A leucine sits in a loop of the DUF1499 domain-containing protein from Rubripirellula amarantea, beside a valine, and this greasy pair is flanked on both sides by arginines. That protein is the target here, and the binder is a helical minibinder of 63 residues. All structures and effects on binding described below are computed, not measured.

Target sequence: MLPFGGLKGLTTNVATLDPSASDPRLHPIDVSTPPSETAQAIAKWVESESLWKLESSDQGGDRVTMHLTRTTRVLRFVDDMHLELTPTATGTRISGKSKSRVGKGDLGQNARNLIELRRGLENLGIEGQ

Starting binder: QSLISEEELEALAERVYKKVLRKYENGEDEELYYDFRGAYSAYESGKIDDDEFARMLRKLERQ

Computed backbone of the complex, before any changes:
């Protein structure tokens, strides 16, 4: 199973919310709330998640940037997420990326981090697609 | 200088990977898979050597 060369498709340690992504769950996240309210919702969701942490949130004009982390349970490896919340006519567009601090080949973890964030926002009822 | 042979390390890594993947697929402990992924990434990037990778793998195996 795991010859170390057998994981060729898993050689990246970053995933990005990208409008051209083949997986629609990895498109930028559109929500119905303004950027500052959206940042508060993200912070609230993150606070409810034991492996997640809000490291910083910074408002610059009408947009917000956020730095989140997700840390693994036993070995404590850290992924960093950097989000940009940009106002839209109907709310906020969330773009950004998730990147592991060490290594190559994240086995899809960074993509799952972003999908987990999307699902968290869906459960709060603010994702408008 | 490594205390574990390359063959022993590969066998350990395969054994631990199969265990954590099974637990992930069965919903028994999905977080161990993410921990394995971090250790593998650190090893592949050269951040940790063979002996440290083996130590992490043994810790995961005991879970």
């Amino acid at each position: 199973m795991l010859p170390f060369g057998g994981l060729k498709g898993l050689t990246t340690n970053v995933a990005t919310l990208d409008p051209s992504a083949s997986d629609p769950r990895l498109h930028p996240i559109d929500v119905s709330t303004p950027p500052s309210e959206t940042a508060q919702a993200i912070a609230k969701w993150v606070e409810s998640e034991s492996l997640w942490k809000l490291e910083s949130s910074d408002q610059g004009g009408d947009r917000v940037t956020m730095h989140l982390t997700r840390t693994t349970r036993v070995l404590r490896f850290v992924d960093d997420m950097h989000l940009e919340l940009t106002p839209t006519a109907t709310g906020t567009r969330i773009s950004g990326k998730s990147k592991s601090r060490v290594g190559k080949g994240d086995l899809g973890q960074n993509a799952r981090n972003l999908i987990e964030l999307r699902r968290g926002l869906e459960n709060l009822g603010i994702e408008g697609q | 200088q490594s205390l574990i042979s390359e063959e022993e390390l590969e066998a350990l890594a395969e054994r631990v990977y199969k265990k954590v993947l099974r637990k992930y697929e069965n919903g028994e402990d999905e977080e161990l898979y993410y921990d394995f992924r971090g250790a593998y990434s650190a090893y592949e990037s050269g951040k940790i050597d063979d002996d440290e990778f083996a130590r992490m793998l043994r810790k995961l195996e005991r879970q």

The starting binder has no reliably predicted placement on the target. It serves as the running best until a design improves on it, and each design is built from and compared with the running best of the moment.

The first design changes tyrosine 40 to alanine in the binder's second helix, and the predicted stability of the complex stays about the same. Neither the aromatic ring nor the methyl group comes with a dependable binding mode, so there are no contacts to compare. Tyr40 stays.

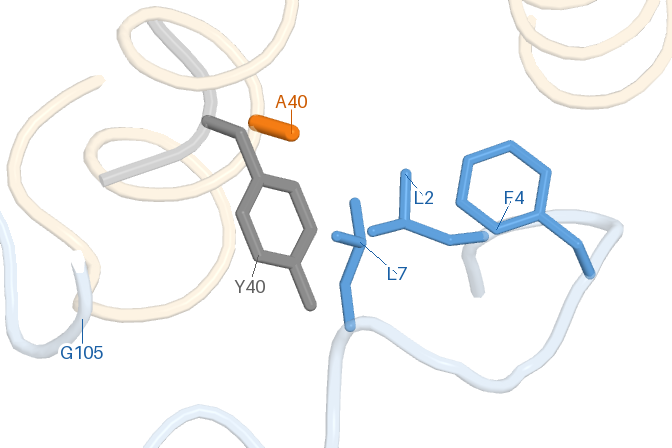
Tyrosine 40 to alanine, with the old side chain in gray, the new one in orange, and target residues Leu2, Phe4, Leu7 and Gly105 in blue. The close-ups each come from a single predicted structure, whose polar contacts are dashed; the text goes by what most predictions agree on, which may be fewer bonds.

Changing alanine 39 to isoleucine, one position earlier in that helix, is predicted to destabilize the complex. Isoleucine is bulkier and less favorable in a helix than alanine, which may matter, but neither version is placed well enough for contacts to explain the result.

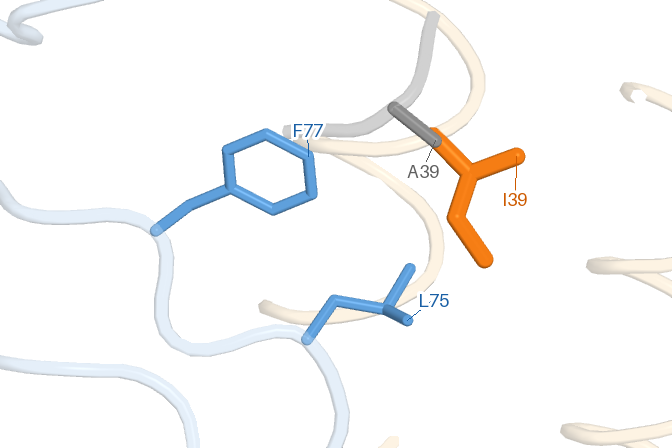
Alanine 39 to isoleucine, with target residues Leu75 and Phe77.

A design pairing alanine 42 to arginine with glutamate 44 to arginine is predicted to destabilize the complex. The second helix gains long, positive side chains and loses a negative one. Its placement remains uncertain and the two effects cannot be separated, so the starting binder is still the running best.

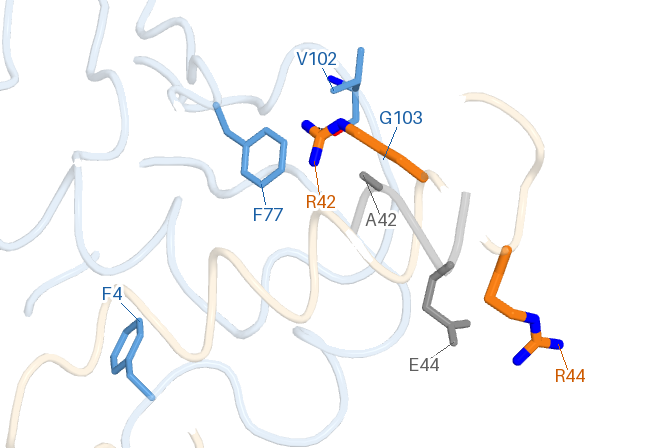
Alanine 42 to arginine and glutamate 44 to arginine, with target residues Phe4, Phe77, Val102 and Gly103.

The substitution of serine 41 to tryptophan, also in the second helix, is predicted to stabilize the complex. The binder now takes up a definite position, with Trp41 lying against Val102, Gly103 and Lys104 in a target loop. A broad indole ring can cover a valine and the exposed backbone around a glycine as a small serine cannot, which plausibly gives the helix a foothold. This design becomes the running best.

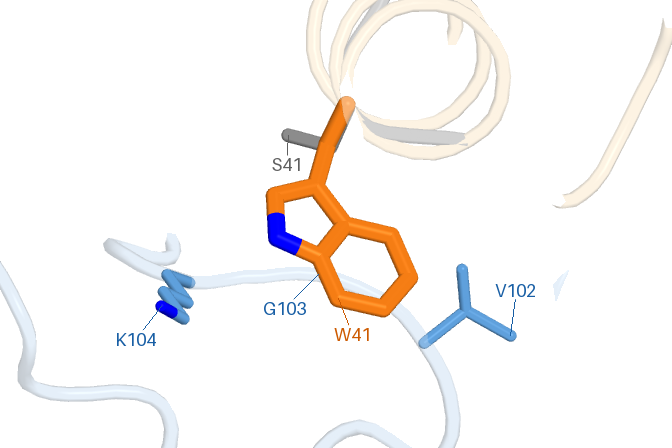
Serine 41 to tryptophan, with the old binder laid onto the new pose beside target residues Val102, Gly103 and Lys104.

Next come tyrosine 17 to lysine in the first helix and phenylalanine 36 to lysine in the second, which together are predicted to destabilize the complex. Neither aromatic residue makes lasting contact with the target, yet the binder loses its defined position. Contacts do not explain this. The rings may support the binder's own fold in a way that charged lysines cannot, and both rings are retained.

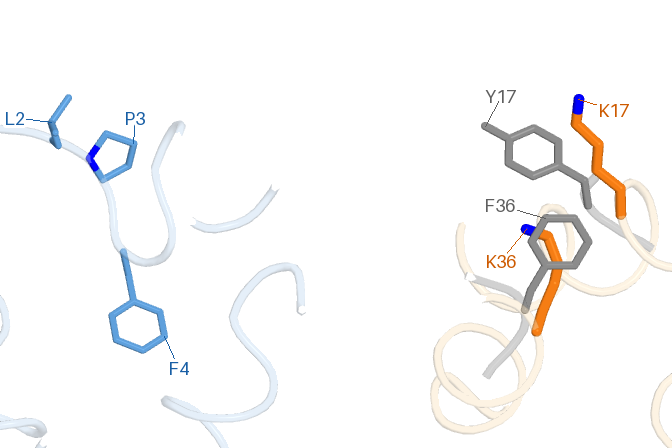
Tyrosine 17 to lysine and phenylalanine 36 to lysine, with target residues Leu2, Pro3 and Phe4.

Combining aspartate 29 to serine with arginine 37 to glutamine destabilizes the modelled complex. In the running best, Asp29 reaches from a binder loop to form a salt bridge with target Arg73. Arg37, on the second helix, hydrogen-bonds to the backbone of target Lys104 and rests against Leu107. With shorter, neutral replacements, no clear binding mode remains. Either loss could be responsible, and neither substitution is kept.

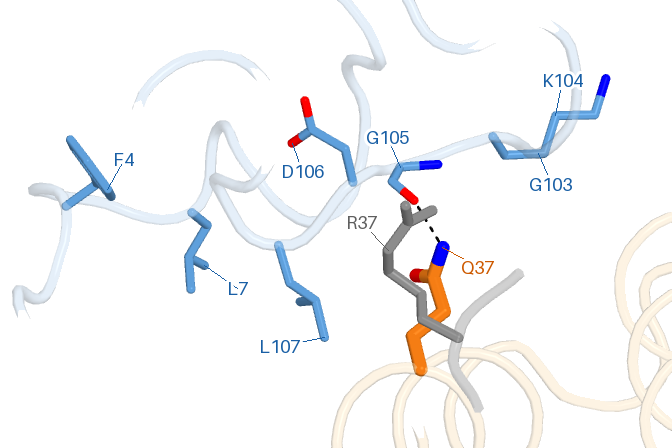
Arginine 37 to glutamine, with target residues including Lys104, Gly105, Asp106 and Leu107.

A design with tyrosine 17 to arginine and glycine 38 to arginine is predicted to stabilize the complex greatly. Gly38, in the second helix, only grazes target Phe77 and Val102. Arg38 packs against both, forms a salt bridge with target Asp79 and hydrogen-bonds to Ser100. Arginine suits such a spot because its hydrocarbon stem can lie along nonpolar residues while its charged tip reaches polar partners. Nearby, binder Ala39 gains contact with Phe77, while binder Tyr34 stops packing on target Thr72 and Asp79.

Position 17 has no persistent target contact before or after. Arg38 is therefore the likelier source of the gain, although no design tests it alone. Both arginines join Trp41 in the running best.

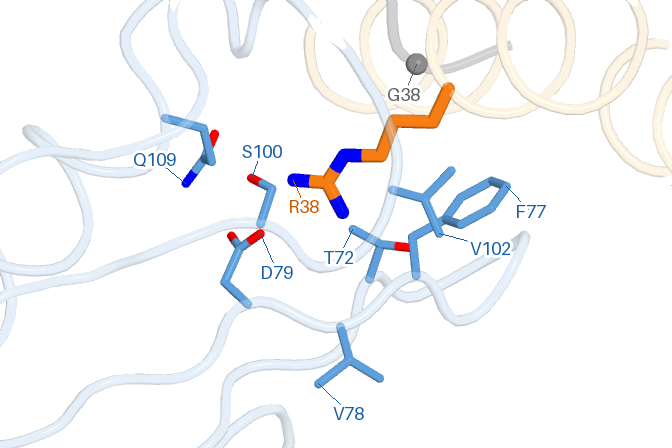
Glycine 38 to arginine, with target residues including Phe77, Asp79, Ser100 and Val102.

Changing aspartate 35 to phenylalanine is predicted to destabilize the complex severely. From the second helix, Asp35 hydrogen-bonds to target Thr72 and the backbone of Leu75, and packs against Leu75 and Phe77. A phenyl ring might seem a match for those nonpolar neighbors, but it cannot make the hydrogen bonds and needs more room. The variant has no settled position on the target and is dropped.

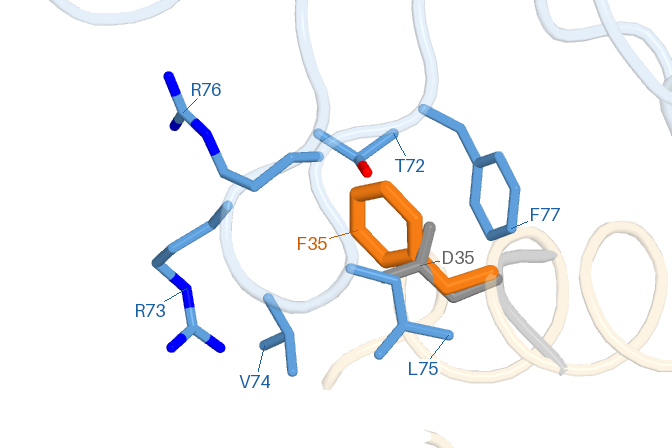
Aspartate 35 to phenylalanine, laid onto the earlier design's pose, with target residues Thr72 through Phe77.

With tyrosine 34 to tryptophan, the prediction is a strongly destabilized complex. Tyr34, in the second helix, hydrogen-bonds to target Ser100 and lies against Asp106 and Gln109. Trp34 instead meets target Arg112, and the binder shifts. Its Ser45 picks up target Lys104, but Tyr33 leaves target Leu107, and both Arg38 and Trp41 come away from Val102. The larger ring, lacking tyrosine's hydroxyl, apparently cannot take the same seat, and the cost spreads along the helix. Tyr34 stays.

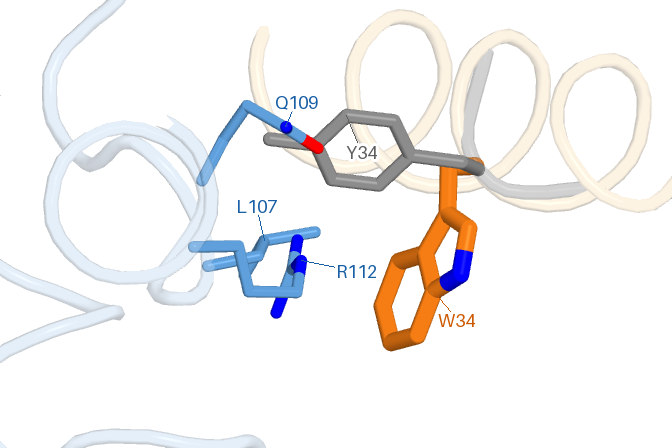
Tyrosine 34 to tryptophan, with the old binder laid onto the new pose beside target residues Leu107, Gln109 and Arg112.

The substitution of aspartate 35 to alanine greatly destabilizes the predicted complex. Alanine has no carboxylate to offer target Thr72 or the Leu75 backbone, and the binder can no longer be placed with confidence. Since a small side chain fares badly here as well as a large one, crowding alone is an unlikely explanation. The missing hydrogen bonds are common to both.

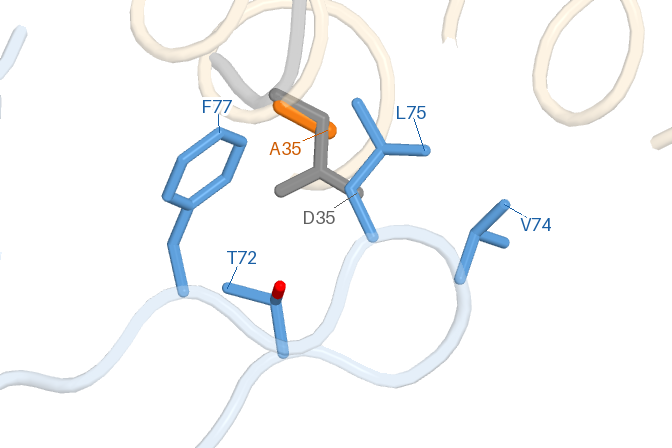
Aspartate 35 to alanine, laid onto the earlier design's pose, with target residues Thr72, Val74, Leu75 and Phe77.

Another design changes aspartate 35 to glutamate, and it is predicted to destabilize the complex sharply. Glutamate keeps the charge and adds just one methylene group, yet the defined binding mode disappears. Taken together, the variants suggest that target Thr72 and the Leu75 backbone need a hydrogen-bond acceptor at aspartate's particular reach. The running best keeps Asp35.

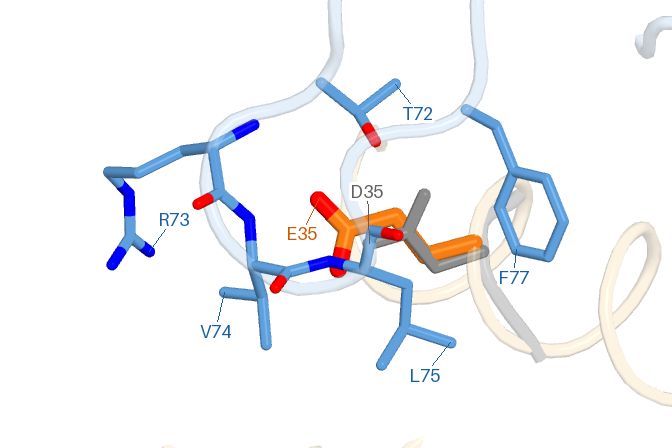
Aspartate 35 to glutamate, laid onto the earlier design's pose, with target residues including Thr72, Arg73, Leu75 and Phe77.

Made on its own, alanine 42 to arginine is predicted to destabilize the complex by a wide margin. Ala42 only brushes target Val102, so there is little direct contact to lose, but the arginine variant finds no reliable placement. There may be too little room for a long, positive side chain one helical turn from binder Arg38. A light contact need not mean that there is space to fill, and Ala42 is retained.

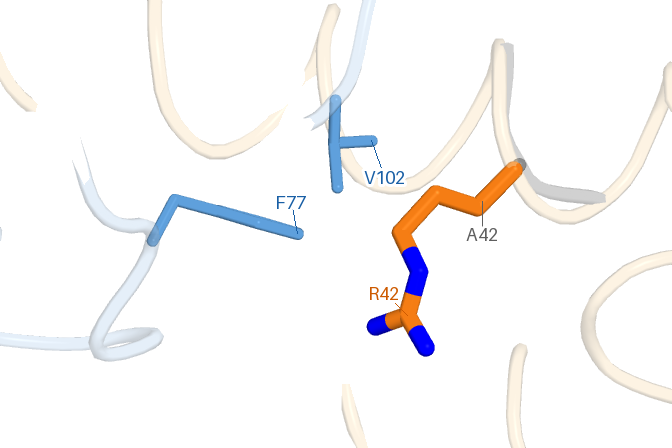
Alanine 42 to arginine, laid onto the earlier design's pose, with target residues Phe77 and Val102.

In the binder's third helix, lysine 59 to methionine is predicted to stabilize the complex. Lys59 packs against target Leu75, whereas Met59 covers both Val74 and Leu75. Methionine offers a similarly flexible chain without the charge, which probably suits this greasy stretch of loop better.

Contacts also change farther away. Binder Tyr24, in the first helix, now rests on target Pro3 and hydrogen-bonds to the backbones of Phe4 and Leu107. Meanwhile binder Asp35 and Ala39 lose their packing on target Phe77, and Trp41 loses Gly103. The gain may therefore be partly indirect. Met59 is carried into the running best.

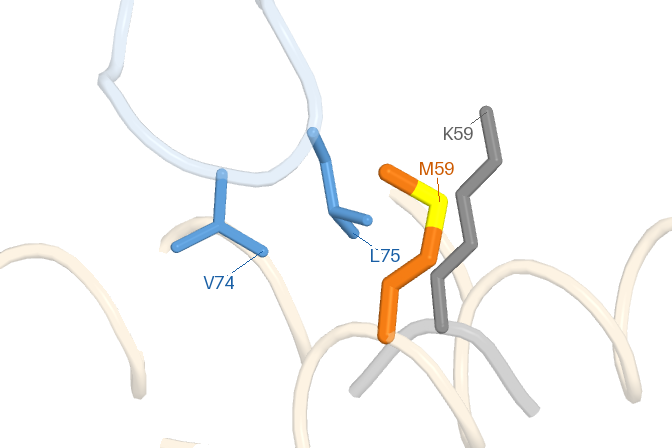
Lysine 59 to methionine, with target residues Val74 and Leu75.

Changing methionine 56 to arginine, in the same helix, heavily destabilizes the computed complex. Met56 lies against target Leu75, and with arginine there the binder has no dependable position. A charged group is costly to shield from water, and a leucine offers it no polar partner in return, which is a likely reason. Met56 stays.

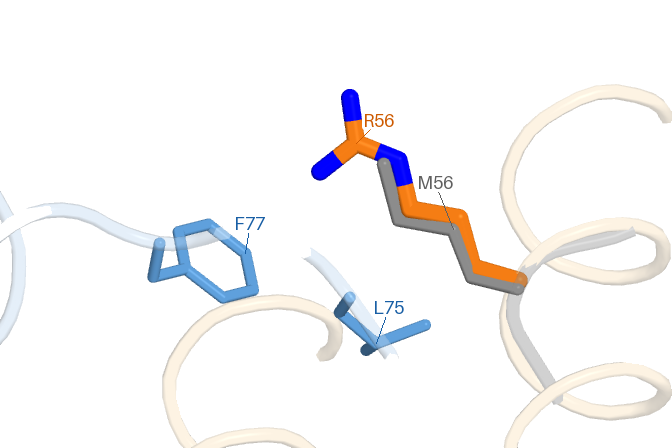
Methionine 56 to arginine, laid onto the earlier design's pose, with target residues Leu75 and Phe77.

The substitution of lysine 18 to arginine leaves predicted stability essentially unchanged. This first-helix position keeps its positive charge and makes no sustained contact with the target in either form. The running best stands.

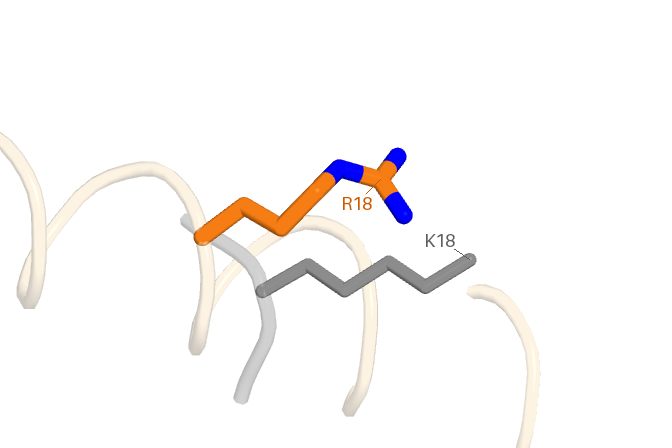
Lysine 18 to arginine, with no target residue near enough to draw.

Tyrosine 40 to alanine, now made in the current running best, is predicted neither to stabilize nor to destabilize the complex appreciably. Neither side chain steadily touches the target, even though the adjacent Trp41 does. Consecutive residues in a helix point about a hundred degrees apart, so neighbors can have very different roles. The substitution is not adopted.

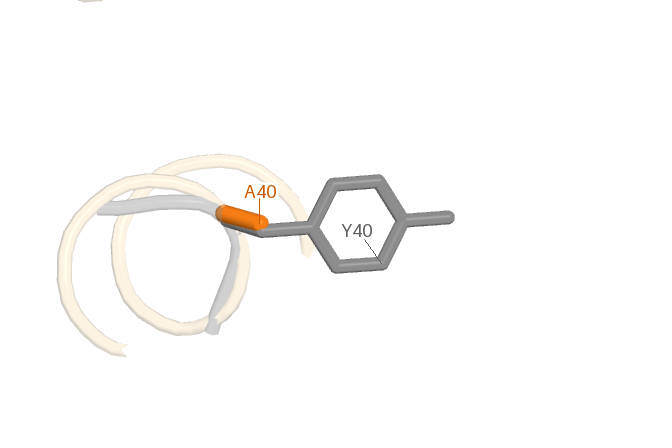
Tyrosine 40 to alanine, with no target residue within drawing range.

A design with glutamate 14 to glutamine has about the same predicted stability as the running best. It removes a negative charge from the first helix, at a position where neither residue engages the target consistently. Glu14 remains.

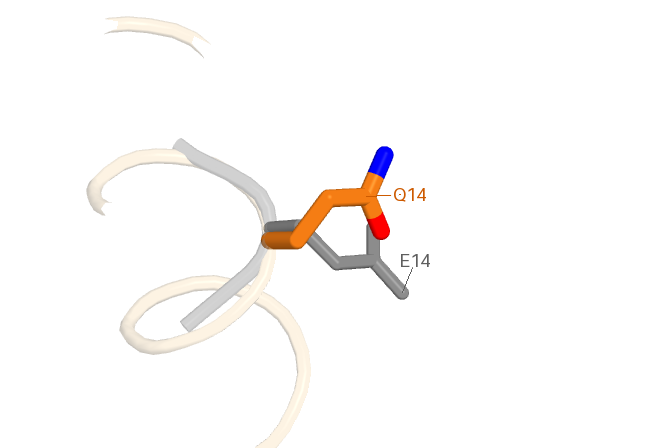
Glutamate 14 to glutamine, with no target residue close enough to appear.

Changing leucine 60 to tyrosine in the third helix is predicted to destabilize the complex greatly. Leu60 nestles against target Val74 and Leu75, and the tyrosine variant loses its defined placement. The longer, rigid ring with its polar hydroxyl probably fits poorly among these aliphatic side chains. Leu60 is kept.

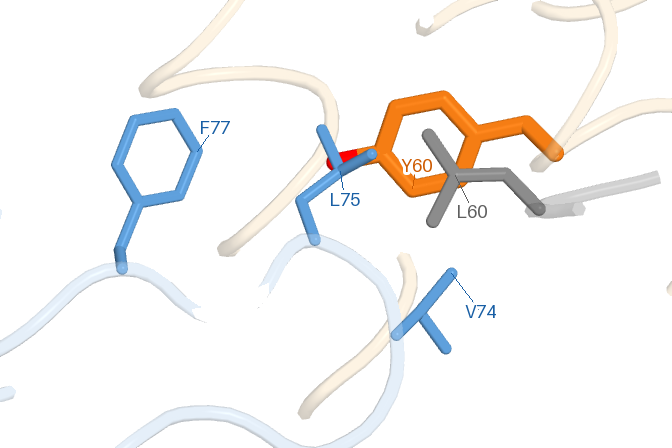
Leucine 60 to tyrosine, with target residues Val74, Leu75 and Phe77.

Together, arginine 37 to methionine and methionine 56 to arginine are predicted to destabilize the complex severely. In the running best, Arg37 hydrogen-bonds to the backbone of target Gly105 and packs against Leu107, while Met56 touches Leu75. The variant has no clear binding mode. Methionine cannot donate that hydrogen bond, but Arg56 causes a large predicted loss by itself, so the effect of Met37 remains unknown. Neither is carried forward.

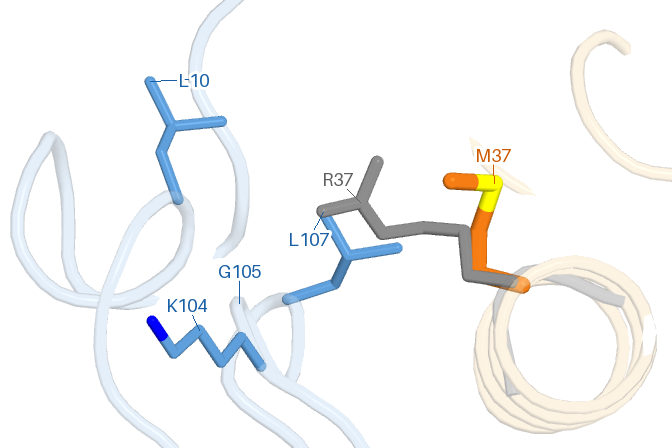
Arginine 37 to methionine, laid onto the earlier design's pose, with target residues Leu10, Lys104, Gly105 and Leu107.

The best design overall carries tyrosine 17 to arginine, glycine 38 to arginine, serine 41 to tryptophan and lysine 59 to methionine. It is predicted to form a far more stable complex than the starting binder, and its interface is modelled with confidence.

Final binder: QSLISEEELEALAERVRKKVLRKYENGEDEELYYDFRRAYWAYESGKIDDDEFARMLRMLERQ

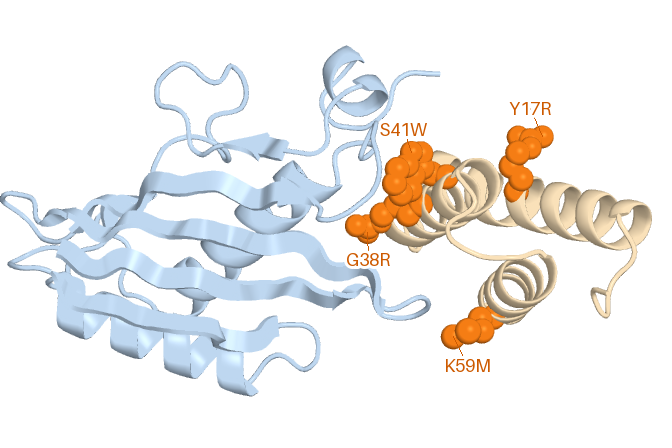
The whole final complex, with the target in pale blue, the binder in pale orange and the side chains that differ from the start as orange spheres.

The predictions favor a binder whose second helix carries the center of the interface. They call for aspartate at position 35 to hydrogen-bond with target Thr72 and the Leu75 backbone, tyrosine at 34 to reach Ser100, and a broad ring such as tryptophan at 41 to cover Val102. Arginine at 38 fits across target Phe77 and Val102 to pair with Asp79, although its benefit is seen only alongside Arg17. Binder Asp29, paired with target Arg73, and binder Arg37, against target Gly105 and Leu107, also look worth keeping, though neither is tested alone.

Around the target's Val74 and Leu75, the predictions favor flexible or aliphatic nonpolar side chains from the third helix: methionine at 56 and 59, and leucine at 60. Binder Tyr24 adds contacts near the target's amino terminus, while the substitutions tried at 14, 18 and 40 make little difference. What the predictions advise against is positive charge at 42 or 56, bulkier rings at 34 or 60, and replacing Asp35, even with something as similar as glutamate.